The target is the small ribosomal subunit protein bS20 from Bacteria.

Target sequence: MATHKSAEKRARQTIVRNQRNRQVMSTMKTAIRKLRDAIESKQLDKLDELFRETQSVIAVTRRKGVIHANNMARRISRLSAQVKKAKGVAK

Starting binder, an antibody Fv numbered sequentially along each chain (H: heavy, L: light): VH: EVQLVESGGGLVQPGGSLRLSCAASGYDIDFYSHHWVRQAPGKGLEWIGGIDLLEDKIIFSPKFKGRFTISADTSKNTAYLQMNSLRAEDTAVYYCARLGIFKQFAYWGQGTLVTVSS VL: DIQMTQSPSSLSASVGDRVTITCRASSSISSSSLHWYQQKPGKAPKLLIYSASTLQSGVPSRFSGSRSGTDFTLTISSLQPEDFATYYCQQYSGRATFGQGTKVEIK

This is the structural model for those sequences.
Amino acid sequence: MATHKSAEKRARQTIVRNQRNRQVMSTMKTAIRKLRDAIESKQLDKLDELFRETQSVIAVTRRKGVIHANNMARRISRLSAQVKKAKGVAK
Amino acid sequence: EVQLVESGGGLVQPGGSLRLSCAASGYDIDFYSHHWVRQAPGKGLEWIGGIDLLEDKIIFSPKFKGRFTISADTSKNTAYLQMNSLRAEDTAVYYCARLGIFKQFAYWGQGTLVTVSS
Amino acid sequence: DIQMTQSPSSLSASVGDRVTITCRASSSISSSSLHWYQQKPGKAPKLLIYSASTLQSGVPSRFSGSRSGTDFTLTISSLQPEDFATYYCQQYSGRATFGQGTKVEIK
């Protein structure tokens, strides 16, 4: 059973963790949005770099516990397929 | 390859409820915004509202406040329109459409007919 | 809410005619937020022009769009038989609004 001081510490840490999680999610959403918009705008020369950056940000998001590994794998797989289609590579 | 397919339309009595589906294929709905637009027989297009799954946002035309709900199931790649307290004037073809970068609707489903009649 | 007033409500024209359809916004909107659609009976709307003046891929060059103040114009430079349809403008400023439509009929 947590003491009164332990419960207060956990409450403060929950607030800080929730704020950080929202920032981590926002960073991931921004990376995905940039890649999605580049695909829609056919900015083909930027897709490899943007995909690498997005993949890294999704992996960081998972490592920080903000999303599950299955969510990460799904997002990366689906974005990879969209990048390949945009570049005219079908496999 | 991008496709949207609406379903769930039909005949319903006034005061009734109906749930429409918009099944997407060729892309992941998680990354896009999806909107419902209806058209009464012989009338123009009327925007209802939309859901942006990337931004976690739902918006509605004020006209439909409280009667309609928009949701999605990402595991089924499907968006939904729940319509409650239906009235005769809700009789229309209901379309779903995907919003683009410039807030245009380049992709539409075929529409599903909802008839509200006693 | 931004209202889009479309004119005329309908028109009759001959093949080869120049056709002009106007949408007026109730207050200033960005050109990037104004789009034009064609709809044939029994079909979903089809995007023709986005961001006021940019042709969607696959749309014939006889379609063009322009702006003067709060007035946006769709022009068909030489009407073809397949252009019989109803045309809609749409804006998006947080919420979408369609014009009431313009039906184009052949004489």

Every structure and every binding outcome described here is computed; none has been measured in a laboratory.

## Candidate 1: H:I101Y + H:Q104K

Both replacements fall in CDR-H3. In the starting design, the first current lead, H:Ile101 rests against target Asp37 and Glu40, and its backbone hydrogen-bonds to Glu40. H:Gln104 only grazes Glu40.

H:I101Y + H:Q104K in the binder, when compared with the current lead, produces much looser predicted binding. The lead is unchanged.

H:Tyr101 keeps the contacts of H:Ile101 and adds target Ser41, while H:Lys104 forms a salt bridge with Glu40. On paper this interface is richer, so the contacts do not explain the result.

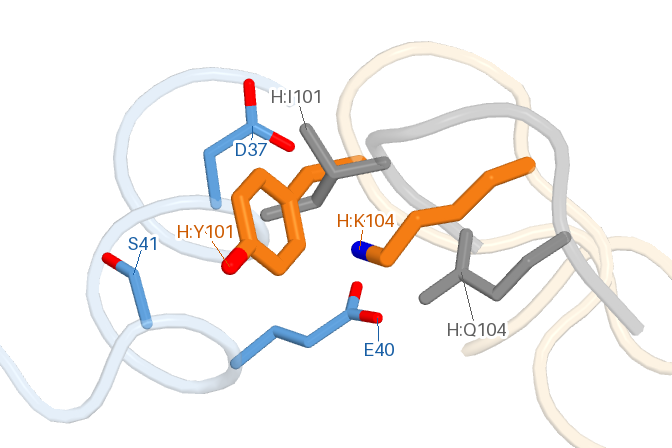
Close-up of H:I101Y and H:Q104K, with the old side chains in gray, the new ones in orange and target residues Asp37, Glu40 and Ser41 in blue. Here and below, any dashes link polar atoms that lie close in one sampled model; only those that persist from model to model count as bonds in the text.

## Candidate 2: H:F31W + H:D56W

H:Phe31, in CDR-H1, lies against target Ile32, Arg78 and Leu79, and its backbone hydrogen-bonds to Arg36. H:Asp56, in CDR-H2, forms a salt bridge with target Lys29.

For this binder, H:F31W + H:D56W is predicted to hinder binding severely. The lead stays as it was.

The model finds no reliable placement for this candidate, so there are no new contacts to compare. One plausible reason is size: two bulky tryptophans may not fit where a smaller ring and a short acid sat. The pair does not show which one matters more.

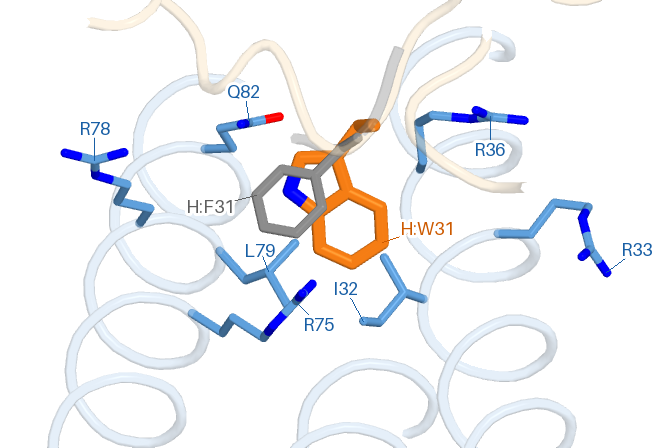
Close-up of H:F31W laid onto the earlier design's pose, with target residues Ile32, Arg33, Arg36, Arg75, Arg78, Leu79 and Gln82.

## Candidate 3: H:D28E + H:I101R

H:Asp28, in CDR-H1, sits against target Arg78 and forms a salt bridge with it. H:Ile101 has the Asp37 and Glu40 contacts described above.

Once the H:D28E + H:I101R variant is adopted, the binder is predicted to bind the target more tightly. It becomes the current lead, carrying H:Glu28 and H:Arg101 forward.

H:Glu28 keeps the Arg78 salt bridge, adds one with target Lys85, and gains contact with Gln82, including a backbone hydrogen bond. H:Arg101 still lies against Asp37 and Glu40, and adds a salt bridge with Asp37 and a hydrogen bond to Ser41. The likely reason is charge: each new side chain faces target residues of opposite sign. The two effects cannot be separated.

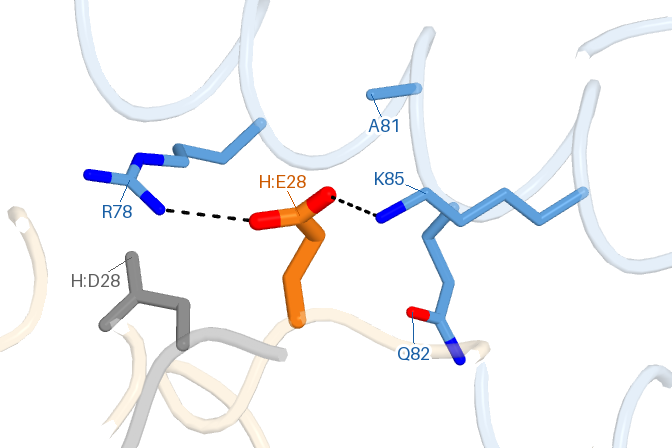
Close-up of H:D28E with target residues Arg78, Ala81, Gln82 and Lys85.

## Candidate 4: H:Y27N + H:R101Y

H:Tyr27, at the start of CDR-H1, makes only marginal contact with target Gln82 and Lys85. H:Arg101 has the Asp37 salt bridge, the Ser41 hydrogen bond and its contacts with Glu40.

LOG variant=H:Y27N + H:R101Y outcome: binder likely far looser than the current lead, which is retained.

H:Tyr101 still lies against Asp37 and Glu40 but makes neither polar side-chain contact. H:Asn27 grazes Gln82. Elsewhere, H:Glu28 loses its Lys85 salt bridge and its backbone bond to Gln82, although H:Asp52 gains a salt bridge with target Arg36. A neutral tyrosine cannot replace arginine's charge beside Asp37, which probably contributes, but the share due to H:Y27N is unknown.

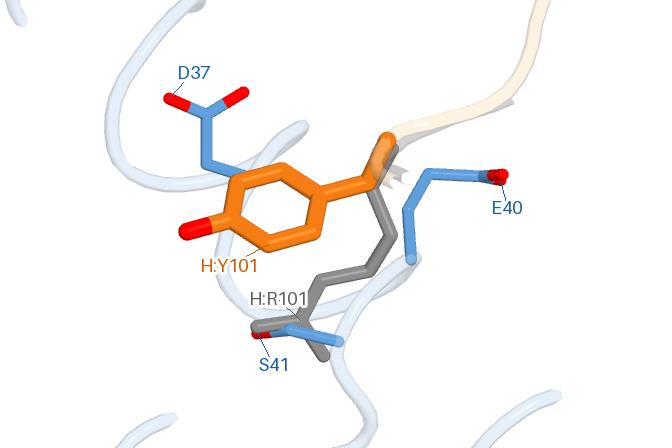
Close-up of H:R101Y, with the old binder laid onto the new pose and target residues Asp37, Glu40 and Ser41.

## Candidate 5: H:Y27F + H:F31S

Both positions are in CDR-H1. H:Tyr27 remains a marginal contact, while H:Phe31 covers target Ile32, Arg78 and Leu79 and has its backbone bond to Arg36.

The H:Y27F + H:F31S substitution is predicted to reduce affinity for the target greatly. The lead does not change.

H:Ser31 merely grazes Ile32 and Arg36, and H:Phe27 grazes Arg78. The whole pose shifts, and the H:Glu28–Lys85 salt bridge and the H:Tyr32–Gln82 hydrogen bond disappear. Serine is small and polar, so it probably cannot fill the space of the phenylalanine ring.

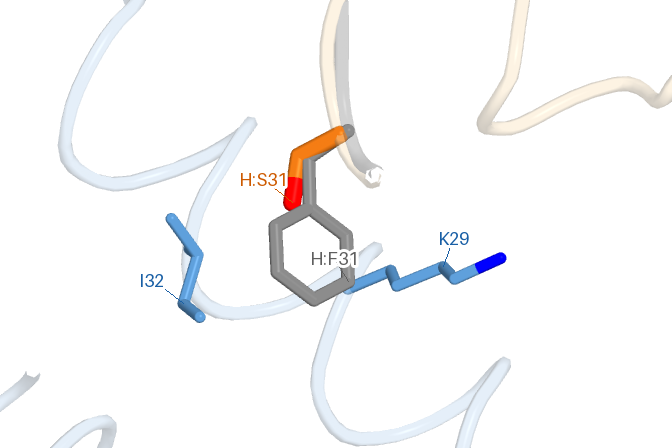
Close-up of H:F31S, with the old binder laid onto the new pose and target residues Lys29 and Ile32.

## Candidate 6: H:E28D + H:R101F

H:Glu28 bridges target Arg78 and Lys85 and also contacts Gln82. H:Arg101 pairs with Asp37, hydrogen-bonds to Ser41 and touches Glu40.

It would seem that H:E28D + H:R101F leaves predicted affinity for the target far lower. The lead is kept.

No dependable pose emerges, so the new contacts cannot be read. Phenylalanine brings no charge to the acidic Asp37 and Glu40, a likely handicap, but this pair alone cannot assign the loss.

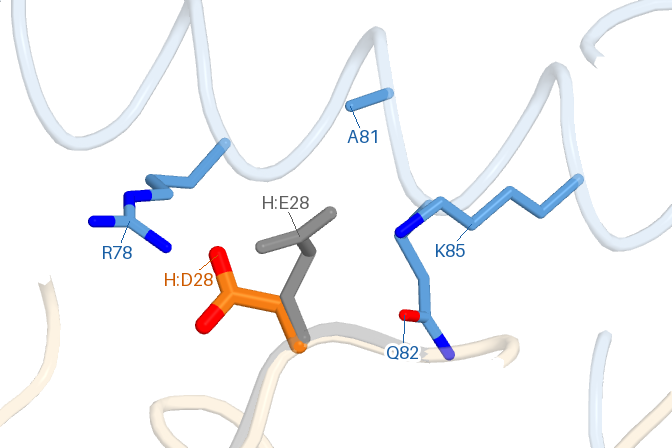
Close-up of H:E28D laid onto the earlier design's pose, with target residues Arg78, Ala81, Gln82 and Lys85.

## Candidate 7: H:D30E + H:G100S

H:Asp30, in CDR-H1, forms salt bridges with target Arg74 and Arg78 and lies against Arg78. H:Gly100, in CDR-H3, grazes Glu40.

H:D30E + H:G100S in the binder, when compared with the current lead, produces tighter predicted binding. H:Glu30 and H:Ser100 join H:Glu28 and H:Arg101 in the new lead.

H:Glu30 now bridges Arg75 and Arg78, while H:Ser100 still only grazes Glu40. Other contacts are lost: the H:Glu28–Lys85 salt bridge, the H:Tyr32–Gln82 hydrogen bond and a backbone bond from H:Thr74 to Arg78. Glutamate keeps the negative charge that suits this arginine cluster, but the contact changes do not fully account for the gain.

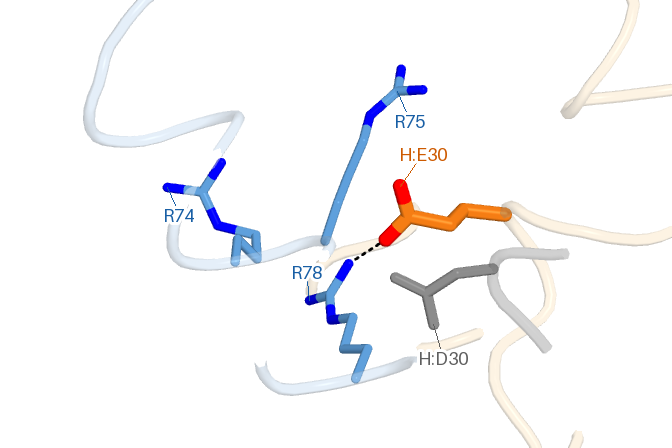
Close-up of H:D30E with target residues Arg74, Arg75 and Arg78.

## Candidate 8: H:E28N + H:F31L

H:Glu28 now bridges Arg78 alone, touching Gln82 as well. H:Phe31 covers Ile32, Arg78 and Leu79.

For this binder, H:E28N + H:F31L is predicted to hinder binding strongly, and the lead stands.

H:Asn28 stays against Arg78, hydrogen-bonds to that residue's backbone and keeps its own backbone bond to Gln82, but the salt bridge is gone. H:Leu31 retains the backbone bond to Arg36 and touches Leu79 and Gln82, no longer Ile32 or Arg78. The likely cost is the lost charge, the lost aromatic ring, or both.

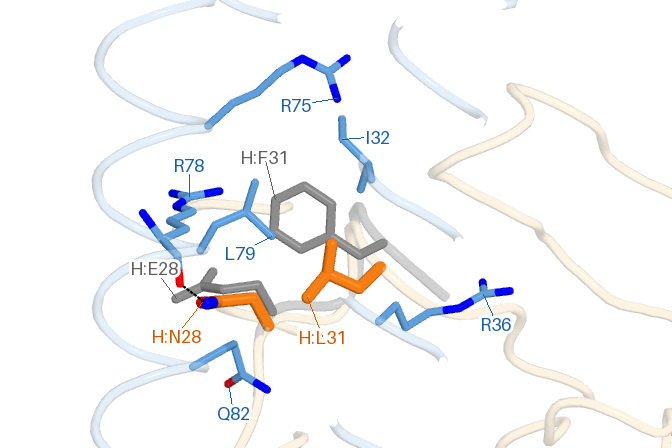
Close-up of H:F31L and H:E28N with target residues Ile32, Arg36, Arg75, Arg78, Leu79 and Gln82.

## Candidate 9: H:Y27L + H:L54E

H:Tyr27 grazes Gln82. H:Leu54, in CDR-H2, nestles against target Lys29, Ile32 and Arg33.

Once the H:Y27L + H:L54E variant is adopted, the binder is predicted to bind the target far more loosely. The lead is not replaced.

The model offers no trustworthy pose. A glutamate might seem suited to Lys29 and Arg33, but it gives up leucine's greasy surface beside Ile32, which may be the larger loss. H:Y27L could also contribute.

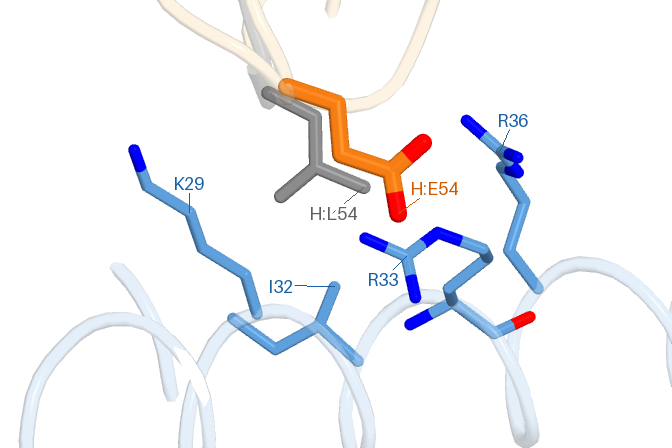
Close-up of H:L54E laid onto the earlier design's pose, with target residues Lys29, Ile32, Arg33 and Arg36.

## Candidate 10: H:F31M + H:Y32Q

These neighbors sit in CDR-H1. H:Phe31 covers Ile32, Arg78 and Leu79, and H:Tyr32 lies against Arg36.

LOG variant=H:F31M + H:Y32Q outcome: binder likely much looser than the current lead, which remains in place.

Again no pose can be relied on. Both replacements remove an aromatic ring, which probably weakens the contact surface, but their separate effects are unresolved.

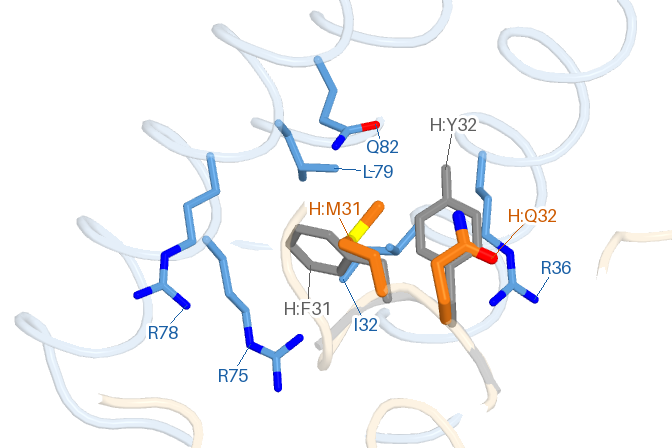
Close-up of H:F31M and H:Y32Q with target residues Ile32, Arg36, Arg75, Arg78, Leu79 and Gln82.

## Candidate 11: H:E28D + H:R101F

This pair returns on a lead that now contains H:Glu30 and H:Ser100. H:Glu28 bridges Arg78 and touches Gln82; H:Arg101 bridges Asp37, hydrogen-bonds to Ser41 and has a backbone bond to Glu40.

The H:E28D + H:R101F substitution is predicted to reduce affinity for the target sharply, so the lead is unchanged.

The model once more yields no dependable placement. As before, phenylalanine's lack of charge near Asp37 is a plausible cause, not a proven one.

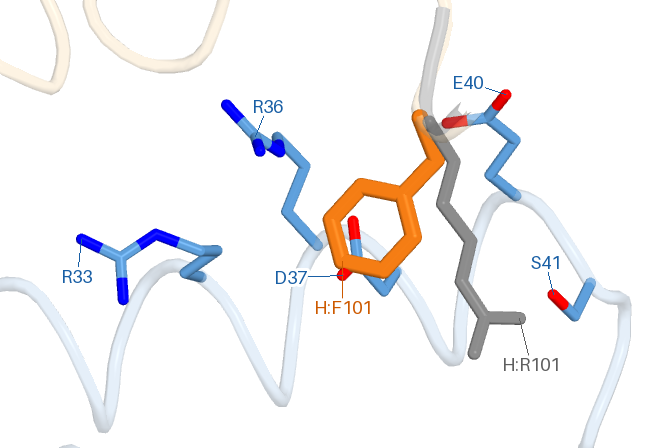
Close-up of H:R101F laid onto the earlier design's pose, with target residues Arg33, Arg36, Asp37, Glu40 and Ser41.

## Candidate 12: H:E28D + H:Y32W

H:Glu28 has the same Arg78 and Gln82 contacts, and H:Tyr32 rests against Arg36.

It would seem that H:E28D + H:Y32W leaves predicted affinity for the target higher. The new lead carries H:Asp28 and H:Trp32, along with H:Glu30, H:Ser100 and H:Arg101.

H:Asp28 retains the Arg78 salt bridge but gives up Gln82. H:Trp32 reaches both Arg36 and Glu40. Around Glu40, H:Arg98 gains a salt bridge and H:Ser100 a hydrogen bond, while H:Arg101 loses its Asp37 salt bridge and its backbone bond to Glu40. Tryptophan's larger aromatic surface probably helps, though the pair leaves its share open.

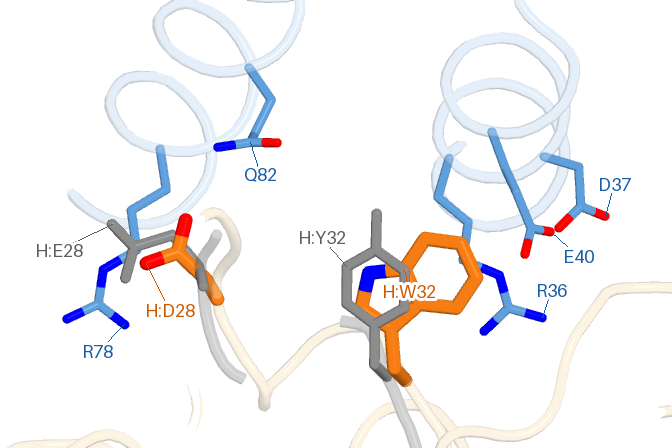
Close-up of H:E28D and H:Y32W with target residues Arg36, Asp37, Glu40, Arg78 and Gln82.

## Candidate 13: H:E30W + H:S100N

H:Glu30 forms salt bridges with Arg74 and Arg78 and lies against Arg78. H:Ser100 hydrogen-bonds to Glu40.

H:E30W + H:S100N in the binder, when compared with the current lead, produces far looser predicted binding. The lead holds.

H:Trp30 touches Arg75 and Arg78 without any salt bridge, and H:Asn100 only grazes Glu40. The H:Asp56–Lys29 salt bridge also vanishes. Losing a negative charge among arginines is the likeliest cost, with H:S100N a possible contributor.

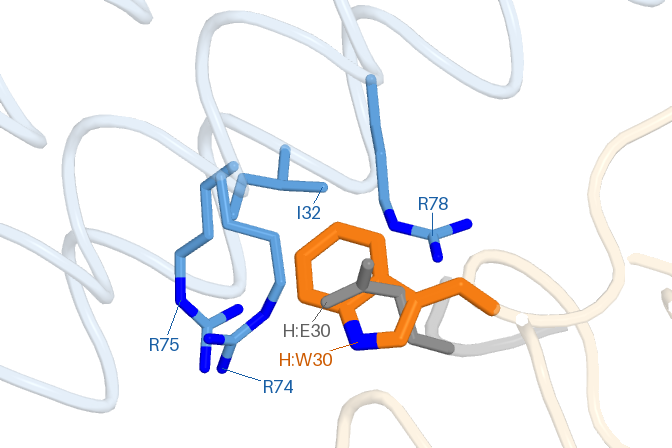
Close-up of H:E30W with target residues Ile32, Arg74, Arg75 and Arg78.

## Candidate 14: H:D28S + H:F31Q

H:Asp28 pairs with Arg78. H:Phe31 now covers Ile32, Arg75, Arg78 and Leu79, with its backbone bonded to Arg36.

For this binder, H:D28S + H:F31Q is predicted to hinder binding badly. The lead is retained.

H:Ser28 hydrogen-bonds to Arg78 in place of the salt bridge. H:Gln31 keeps the backbone bond and adds a hydrogen bond to Gln82, but loses the broad contact made by the ring. New hydrogen bonds evidently do not compensate for the missing charge and aromatic surface, though the pair cannot rank the two.

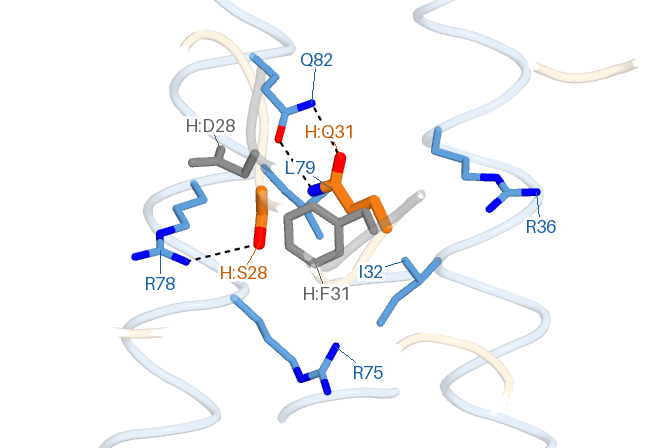
Close-up of H:F31Q and H:D28S with target residues Ile32, Arg36, Arg75, Arg78, Leu79 and Gln82.

## Candidate 15: H:D56I + H:A106S

H:Asp56, in CDR-H2, forms a salt bridge with Lys29. H:Ala106, in CDR-H3, grazes Glu40.

Once the H:D56I + H:A106S variant is adopted, the binder is predicted to bind the target about as before. The replacements are not carried forward.

H:Ile56 has no steady contact with the target, and H:Ser106 grazes Glu40 just as alanine did. The Lys29 salt bridge therefore probably contributes little.

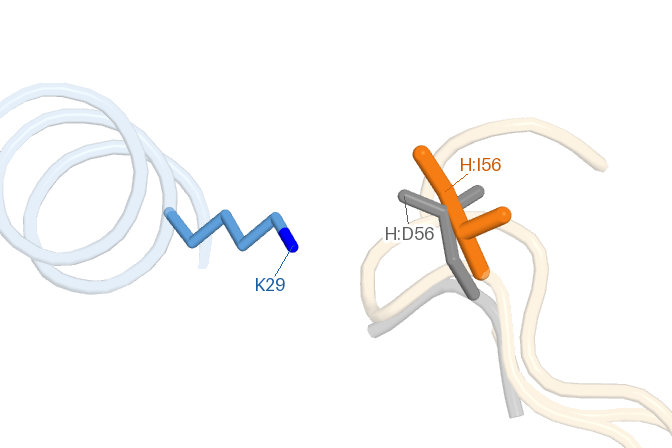
Close-up of H:D56I with target residue Lys29.

## Final lead

The best design overall is the H:E28D + H:Y32W candidate, predicted to bind far more tightly than the starting design. It differs from the start by H:D30E, H:Y32W, H:G100S and H:I101R; position H:28 is back to its original aspartate.

Final binder sequence: VH: EVQLVESGGGLVQPGGSLRLSCAASGYDIEFWSHHWVRQAPGKGLEWIGGIDLLEDKIIFSPKFKGRFTISADTSKNTAYLQMNSLRAEDTAVYYCARLSRFKQFAYWGQGTLVTVSS VL: DIQMTQSPSSLSASVGDRVTITCRASSSISSSSLHWYQQKPGKAPKLLIYSASTLQSGVPSRFSGSRSGTDFTLTISSLQPEDFATYYCQQYSGRATFGQGTKVEIK

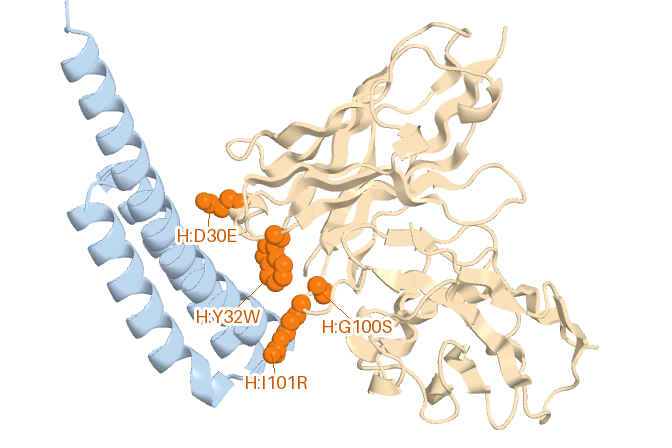
The whole final complex, with the target in pale blue, the binder in pale orange and the side chains that differ from the start as orange spheres.

## What this target wants from a binder

The predictions favor a heavy-chain surface that matches a strongly basic helical face with an acidic patch beside it. Nearly every replacement was tested with a partner, so these lessons are tendencies.

Positions H:28 and H:30 face the arginines around Arg74, Arg75 and Arg78, and should be acidic. Aspartate and glutamate both appear at each position in successive leads, whereas asparagine or serine at H:28 and tryptophan at H:30 appear only in much weaker candidates.

Position H:31 should stay phenylalanine, which covers Ile32, Arg78 and Leu79. Tryptophan, serine, leucine, methionine and glutamine all accompany large predicted losses, though never alone. At H:32, a large aromatic suits Arg36; tryptophan is favored, and glutamine is best avoided.

H:Leu54 gives a greasy contact beside Ile32, and glutamate there looks risky. H:Glu55 pairs with Arg33 but is untested. H:56 appears tolerant, since isoleucine costs nothing noticeable, although tryptophan appears in a failed pair.

Near Asp37 and Glu40, arginine at H:101 is favored over tyrosine and phenylalanine. Phenylalanine is the more suspect half of its pair, because H:E28D also occurs in the final lead. H:Ser100 and H:Arg98 complete the contacts with Glu40, but neither has been isolated. Changes at H:27 occur only in weaker pairs, so its role remains open.